The target was a cupin domain-containing protein from an Acidobacteriota bacterium.

Target sequence: MKTMHEGLQLFSIGATQAQITEAYAPVNLAVFDGFAVRLGKFQGEFERWHAHDHEDETFIVLEGAITFQTEIGDFHLTPGQGITIPKGLQHCPRANETGPMPLALILEKVETKRLGDG

Starting nanobody sequence, numbered sequentially: DVQLVESGGGLVQAGGSLRLSCAASGFTFSDYFMYWGRQAPGKGREWVSGINAGGKYTYYADSVKGRFTISRDNAKNTLYLQMNNLKPEDTALYYCARGRRGRGGSIYWGQGTQVTVSS

Modelled complex:
């Protein structure tokens, strides 16, 4: 969705998700004050367990189900549920191997690396 | 065999302090995220506080933040919980837990130590 004024941003989850063809390849819906609202699809297990040294991440499930595997347990999320993964906590998202890919919002600092810091 | 043995519980008046210890054996303690949980009568188990393997990151439930301090001594294979300004609602059986490590890992729990806070 195109902006109507500089700094005013309109976006559509529906239109944006149609452009996402790969799991774990989130796209920006909006960027503001150093934070990004990202939209991503999930399939299978993420490529590695990881942690972010300087960033918390919040996930909000919109469609399907996503399991967040962490050092303190697994958290199974369905639409309308969310989780904040604090900096330093190792985690690895997982979803169904085949079929429709779950969809989630990802809220994080713009500089957050997809593969983590270590 | 993984063993986690909690100690340091007891009866204390509101506003008081206790220090819990968890002696760990049967695994490489310094490789694991460690945490404390608690279970009050008639309630499910509640996560309290955690600390990563190296001790750099600590985590607290909102209900205990600012009052409890988690720490670890990797040379002594021991996890600690310093509990200050205790409240009656902190009354619970406190469990030490070893977090899982990577795919296929298991979470292990100790038997717990009772903390009772009187008004």
């Amino acid at each position: 969705m195109k902006t109507m004024h500089e700094g005013l941003q309109l976006f559509s989850i529906g239109a944006t998700q149609a452009q996402i063809t790969e799991a774990y390849a989130p796209v920006n819906l909006a960027v503001f004050d150093g934070f990004a609202v990202r939209l991503g699809k999930f399939q299978g297990e993420f490529e590695r367990w990881h942690a972010h040294d300087h960033e918390d991440e919040t996930f909000i499930v919109l469609e399907g189900a996503i399991t967040f595997q962490t050092e303190i347990g697994d958290f199974h999320l369905t639409p309308g549920q969310g989780i904040t993964i604090p900096k330093g906590l190792q985690h690895c998202p997982r979803a169904n191997e085949t079929g429709p890919m779950p969809l989630a919002l990802i809220l994080e600092k713009v500089e957050t690396k997809r593969l983590g810091d270590g | 065999d993984v063993q986690l043995v909690e100690s340091g519980g007891g009866l204390v008046q509101a506003g008081g302090s206790l220090r819990l210890s968890c002696a760990a054996s049967g695994f490489t303690f310094s490789d694991y995220f460690m945490y404390w949980g608690r279970q009050a009568p008639g309630k499910g188990r509640e996560w309290v506080s955690g600390i990563n393997a190296g001790g750099k990151y600590t985590y607290y439930a909102d209900s205990v933040k600012g009052r409890f301090t988690i720490s670890r001594d990797n040379a002594k294979n021991t996890l600690y919980l310093q509990m200050n300004n205790l409240k009656p609602e902190d009354t619970a059986l406190y469990y030490c837990a070893r977090g899982r490590r990577g795919r296929g890992g298991s979470i292990y729990w100790g038997q717990g130590t009772q903390v009772t806070v009187s008004s």

All structures and binding outcomes described here came from computational prediction rather than measurement.

## Candidate 1: Y59F

The first substitution was Y59F, and predicted affinity for the target worsened relative to the starting design. Binder Y59, in CDR2, had rested against target P86 and hydrogen-bonded to the backbone of target K87, G88 and L89. With phenylalanine, the nanobody could not be placed reliably. Phenylalanine lacks only the hydroxyl of tyrosine, so that group probably helped anchor the binder to this loop. The starting design remained the current lead.

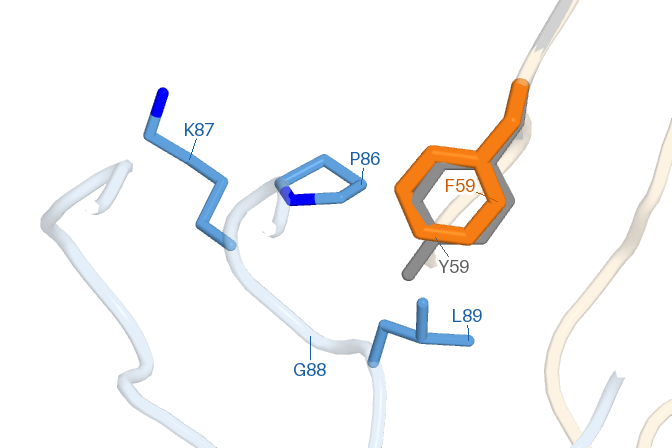
Y59F is overlaid on the earlier pose, with the old side chain gray, the new one orange and target P86, K87, G88 and L89 blue. In every panel, a dashed line is a polar contact in that particular model; some don't hold up in repeat predictions, and the text doesn't count them.

## Candidate 2: Y35L

Variant Y35L showed a gain in predicted affinity. The CDR1 tyrosine had packed against target I72, whereas leucine only grazed it, and binder I107 in CDR3 now met I72 as well. A slimmer, nonpolar side chain may have let the binder settle more comfortably around this hydrophobic residue. The candidate became the current lead.

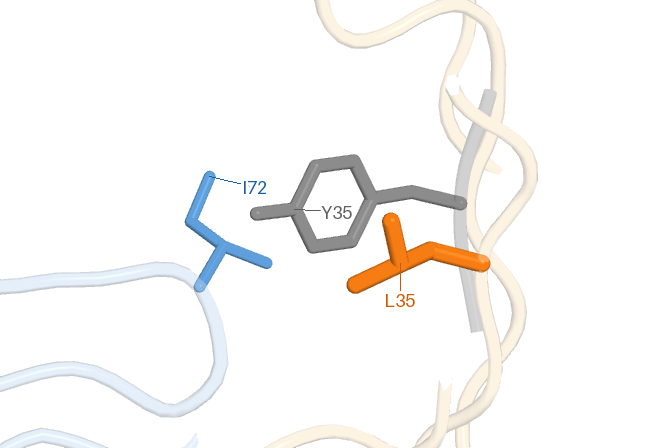
Binder substitution Y35L is shown beside target I72.

## Candidate 3: R100Q and R103N

With R100Q and R103N in CDR3, predicted binding improved over the current lead. Binder R100 had lain against target W49, T70 and E71, with a backbone-to-backbone hydrogen bond to E71 and a salt bridge to D74. Glutamine kept the packing and the backbone bond, and exchanged the salt bridge for a hydrogen bond. It also reached target G73 and bonded to the T70 backbone. Binder R103 had only brushed target E45 and W49, and asparagine made no lasting contact.

A neutral amide, able to donate and accept hydrogen bonds, plausibly suited this stretch of the target, although neither substitution was tested alone. Both were carried forward with L35.

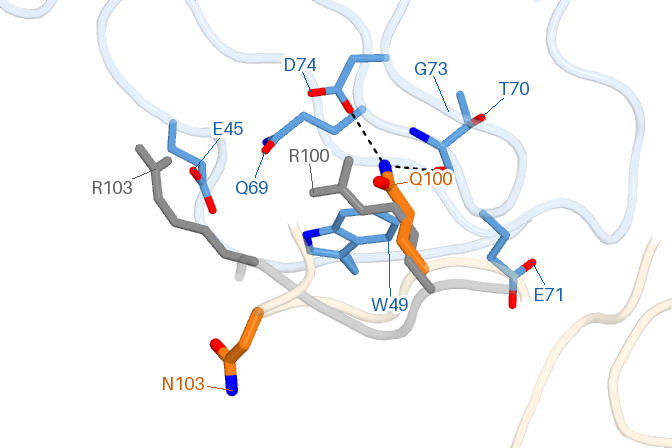
R100Q and R103N are shown with target E45, W49, Q69, T70, E71, G73 and D74.

## Candidate 4: F33R and N52D

This candidate paired F33R with N52D, and predicted affinity worsened sharply. Binder F33, in CDR1, had packed against target E71, I72 and L89. The variant adopted a different pose, in which R33 lay against target W49, G73 and D74, bonded to the T70 backbone and formed a salt bridge with D74. In CDR2, a faint contact from N52 to target G88 gave way to a salt bridge from D52 to target R94. The new charge pairs apparently could not make up for the original fit, and both substitutions were dropped.

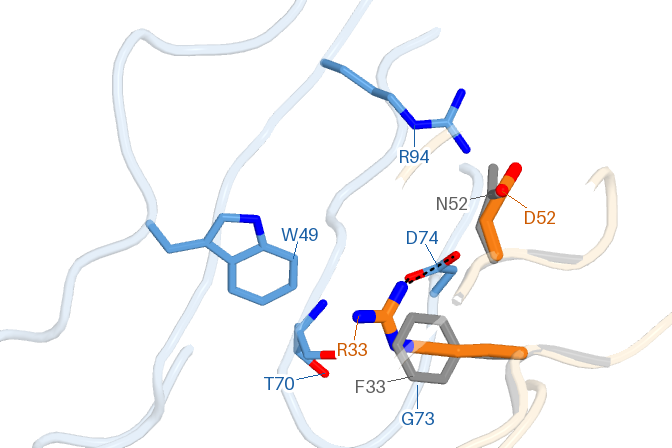
F33R and N52D are shown near target W49, T70, G73, D74 and R94, with the old binder overlaid on the new pose.

## Candidate 5: Y57T and G99K

The variant carrying Y57T and G99K showed a large loss in predicted affinity. Binder Y57, in CDR2, had hydrogen-bonded to the backbone of target D53 and leaned on K87 and G88, while G99 in CDR3 had skimmed target E71. No dependable pose emerged. Losing the ring or crowding the glycine site could each have been responsible, and neither substitution was kept.

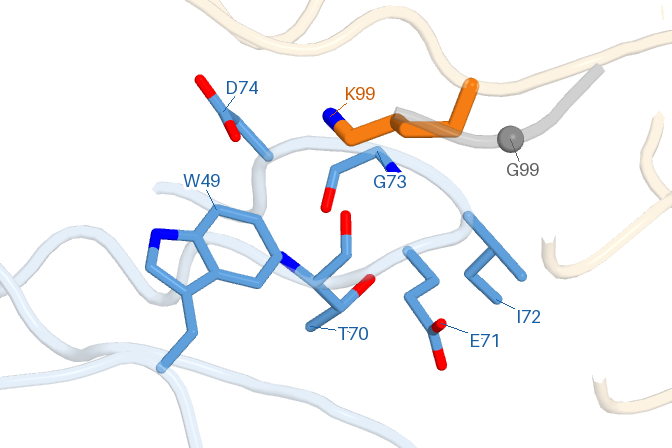
G99K is overlaid on the earlier pose near target W49 and T70 through D74.

## Candidate 6: F33T and G99R

With F33T and G99R, modelled binding deteriorated greatly against the current lead. The binder had no convincing placement. Threonine was probably too small to cover target E71, I72 and L89 as binder F33 had, and arginine added bulk where glycine had just reached target E71. The two effects could not be separated, and the lead stood.

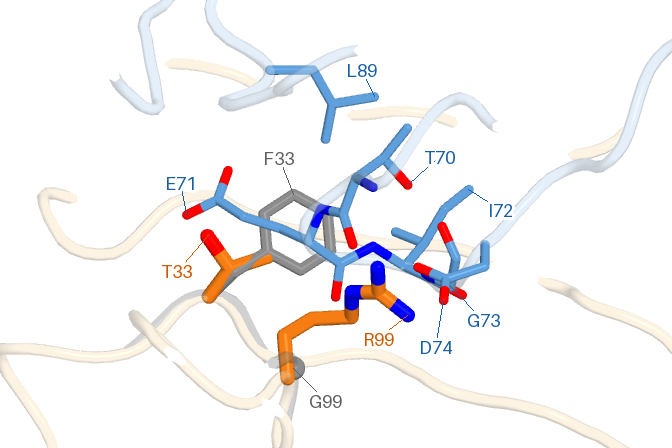
G99R and F33T are overlaid on the earlier pose near target T70 through D74 and L89.

## Candidate 7: N52V

N52V was tried alone, and predicted affinity was maintained. Asparagine and valine both made only glancing contact with target G88, which suggested that the amide contributed little to the interface. The lead kept N52.

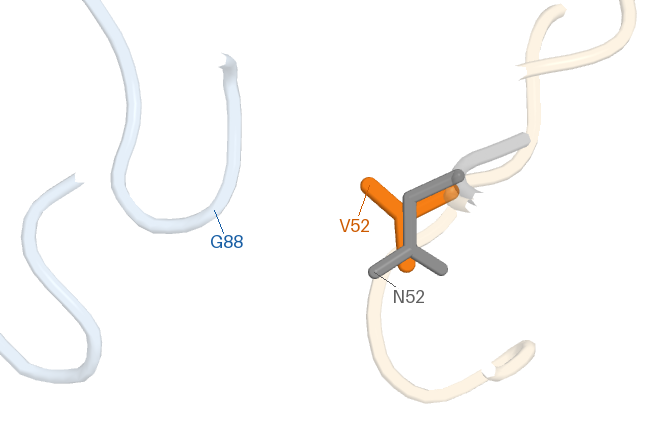
Binder substitution N52V is shown beside target G88.

## Candidate 8: I107P

Variant I107P showed essentially no change in predicted affinity. Proline gave up most of the packing between binder I107 and target I72. Elsewhere, binder Y59 gained packing against target L89, and binder R101 met target W49 and formed a salt bridge with E71. These gains may have offset the loss. The substitution was not retained.

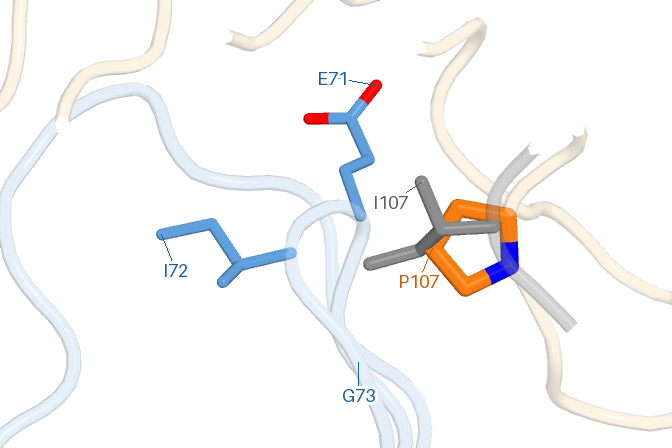
I107P is shown with target E71, I72 and G73.

## Candidate 9: G102R

With G102R, predicted binding held steady against the current lead. Arginine at this CDR3 position lay against target W49, which glycine had scarcely reached. The added contact brought no evident benefit, so the lead kept G102.

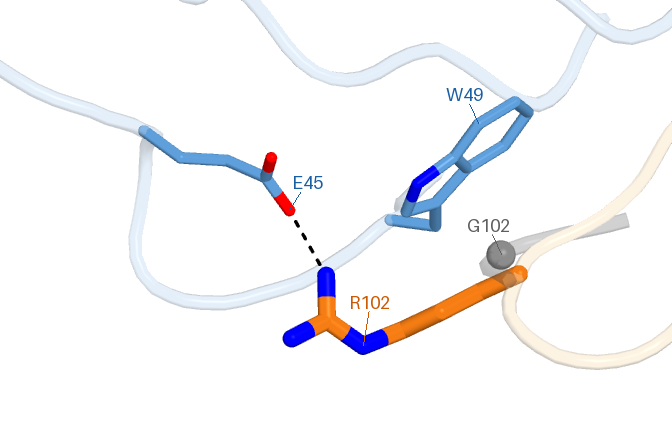
G102R is shown with target E45 and W49.

## Candidate 10: L35Y and G102R

L35Y was combined with G102R, and predicted affinity was maintained. Binder L35 had no persistent target contact in the current lead, whereas tyrosine packed against target I72. Binder R102 again met target W49. Candidate 2 would have suggested a penalty for restoring tyrosine, and the contacts did not explain its absence. Neither substitution was adopted.

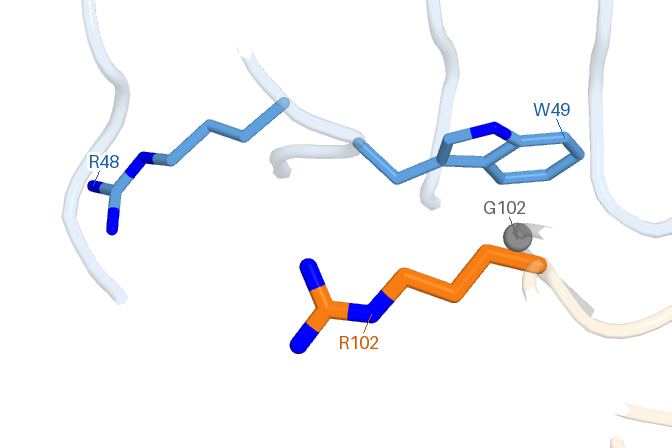
G102R is shown with target R48 and W49.

## Candidate 11: Y57A

Variant Y57A showed a large loss in predicted affinity. Alanine removed the side chain that had rested on target K87 and G88 and bonded to the D53 backbone, and no reliable complex was obtained. This single substitution pointed to binder Y57 as a major support of the interface, and the lead retained it.

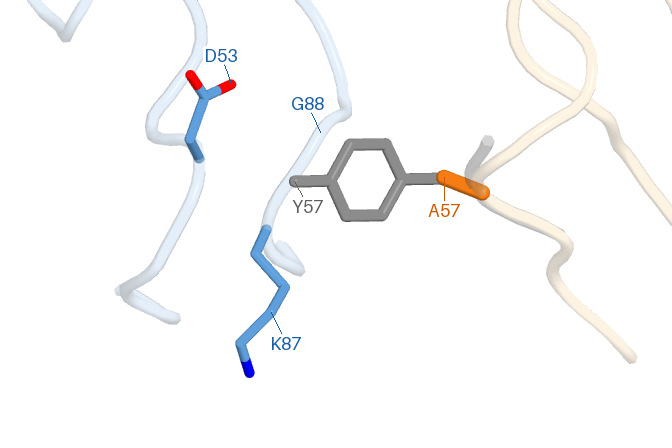
Y57A is overlaid on the earlier pose beside target D53, K87 and G88.

## Candidate 12: F33R and Y57N

With F33R and Y57N, computed binding fell far below that of the current lead. The binder lost one ring facing target E71, I72 and L89 and another facing target D53, K87 and G88, and its position became uncertain. The result fitted a need for aromatic packing, although it did not apportion the loss. Both substitutions were discarded.

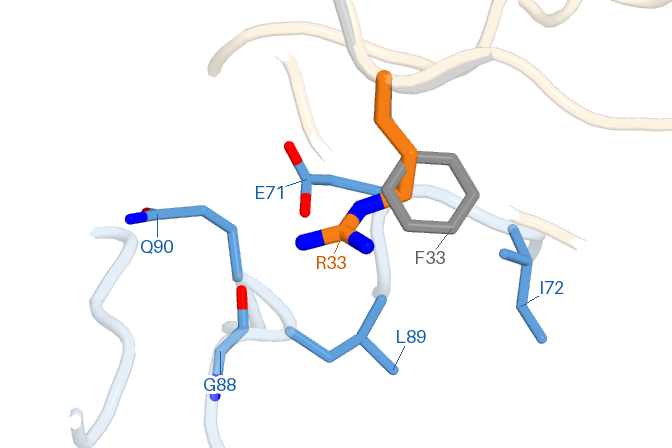
F33R is overlaid on the earlier pose near target E71, I72, G88, L89 and Q90.

## Candidate 13: Y59L and G102M

Y59L and G102M were introduced together, and predicted affinity worsened severely. No trustworthy pose was found. Leucine could supply neither the ring nor the hydroxyl that binder Y59 had presented to target P86 through L89. Binder position 102, near target W49, had already tolerated arginine, so Y59L was the likelier cause, though it was not isolated. The lead was unchanged.

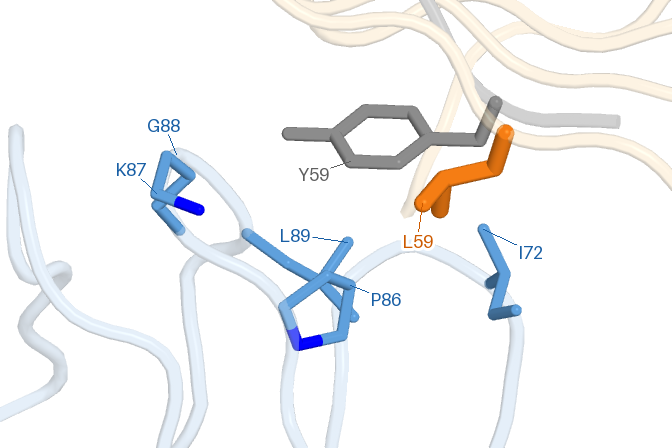
Y59L is shown with target I72, P86, K87, G88 and L89.

## Candidate 14: L35M

Variant L35M showed a gain in predicted affinity. Methionine packed against target I72, which leucine had not consistently reached, while binder I107 lost its own packing there. A flexible, unbranched side chain may have spanned the gap without the rigid bulk of tyrosine. The candidate became the current lead, carrying M35, Q100 and N103.

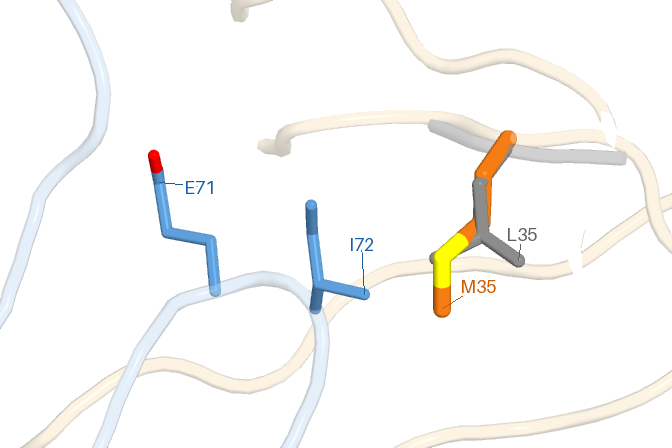
L35M is shown with target E71 and I72.

## Candidate 15: Y57W

With Y57W, modelled binding held steady against the current lead. Tryptophan preserved the packing against target D53, K87 and G88 but lost the hydrogen bond to the D53 backbone. Set beside the alanine result, this suggested that a broad aromatic surface mattered more here than the hydroxyl. The lead kept Y57.

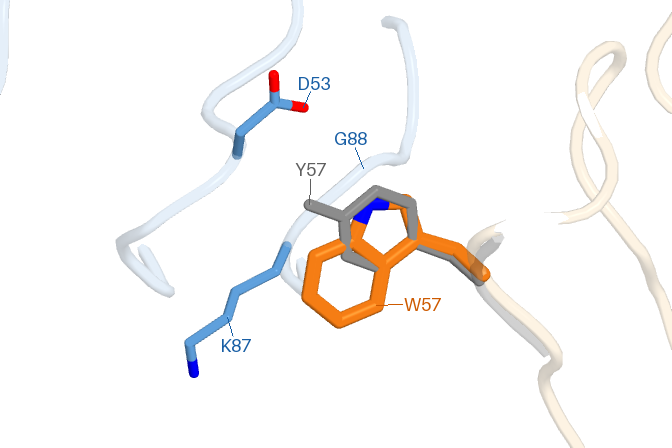
Y57W is shown with target D53, K87 and G88.

## Candidate 16: G99A and Q100R

G99A was paired with Q100R, and predicted affinity worsened greatly. Alanine pressed more closely on target E71 than glycine had. Binder R100 kept the bonds to the backbone of target T70 and E71 and formed a salt bridge with D74, but lost glutamine's packing against W49 and G73. Binder N103 gained hydrogen bonds to target E45 and W49.

Earlier leads had accommodated R100, so the added methyl group at position 99 may have disturbed CDR3, but the pairing left this unresolved. Neither substitution was kept.

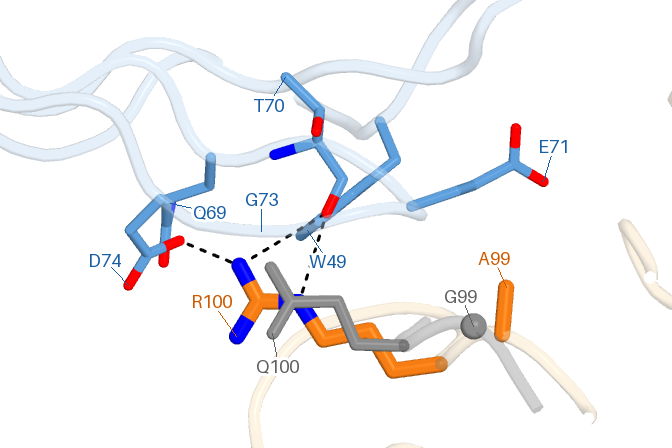
Q100R and G99A are shown with target W49, Q69, T70, E71, G73 and D74.

## Candidate 17: G102S

Variant G102S showed no appreciable change in predicted affinity. Serine, like arginine before it, made fuller contact with target W49 than glycine did, again implying that packing from this position counted for little. It was not carried forward.

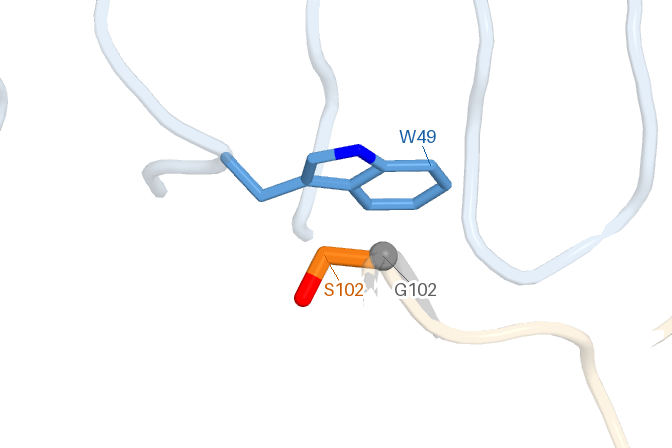
Binder substitution G102S is shown beside target W49.

## Candidate 18: M35Y

With M35Y, predicted binding deteriorated against the current lead. Both side chains packed against target I72, so contact alone did not explain the difference. Methionine may have conformed to the branched isoleucine better than a rigid, partly polar ring could. The lead kept M35.

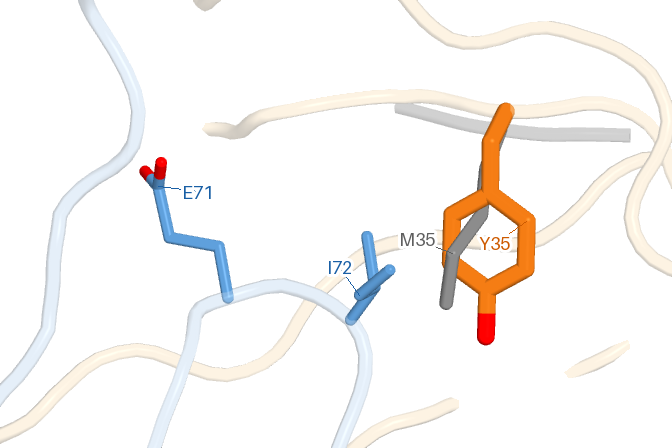
M35Y is shown with target E71 and I72.

## What the predictions favored

Candidate 14 was the best design overall, differing from the start by Y35M, R100Q and R103N. Its predicted binding was far better than that of the starting nanobody, and its interface was modelled with moderate confidence.

Final sequence: DVQLVESGGGLVQAGGSLRLSCAASGFTFSDYFMMWGRQAPGKGREWVSGINAGGKYTYYADSVKGRFTISRDNAKNTLYLQMNNLKPEDTALYYCARGQRGNGGSIYWGQGTQVTVSS

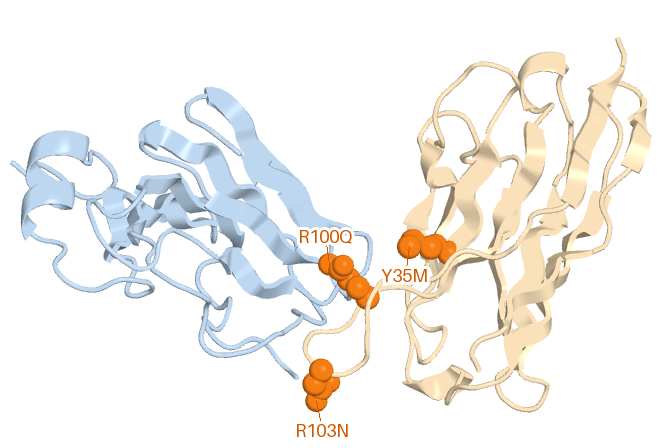
The final complex is shown with the target pale blue, the binder pale orange and the side chains that differ from the start as orange spheres.

The predictions favored a binder that held the target's P86 to L89 loop with two aromatic CDR2 residues. Binder position 59 called for tyrosine, whose hydroxyl could bond to the loop backbone, whereas position 57 accepted tyrosine or tryptophan. Around target I72, the favored binder surface was hydrophobic, formed by F33, M35 and framework W47, which was never varied. At binder position 100, glutamine, introduced together with N103, combined packing against target W49 and G73 with hydrogen bonds to T70, E71 and D74.

The predictions disfavored removing the hydroxyl at binder position 59 or the ring at 57, and preferred methionine to tyrosine at 35. Every candidate that replaced binder F33 or G99 fared far worse, although each carried a second substitution, so preserving both was the cautious choice. No candidate that added positive charge near target E71 and D74 improved predicted binding. Binder positions 52, 102 and 107 tolerated the single substitutions tried, but offered no predicted gain even where new contacts formed.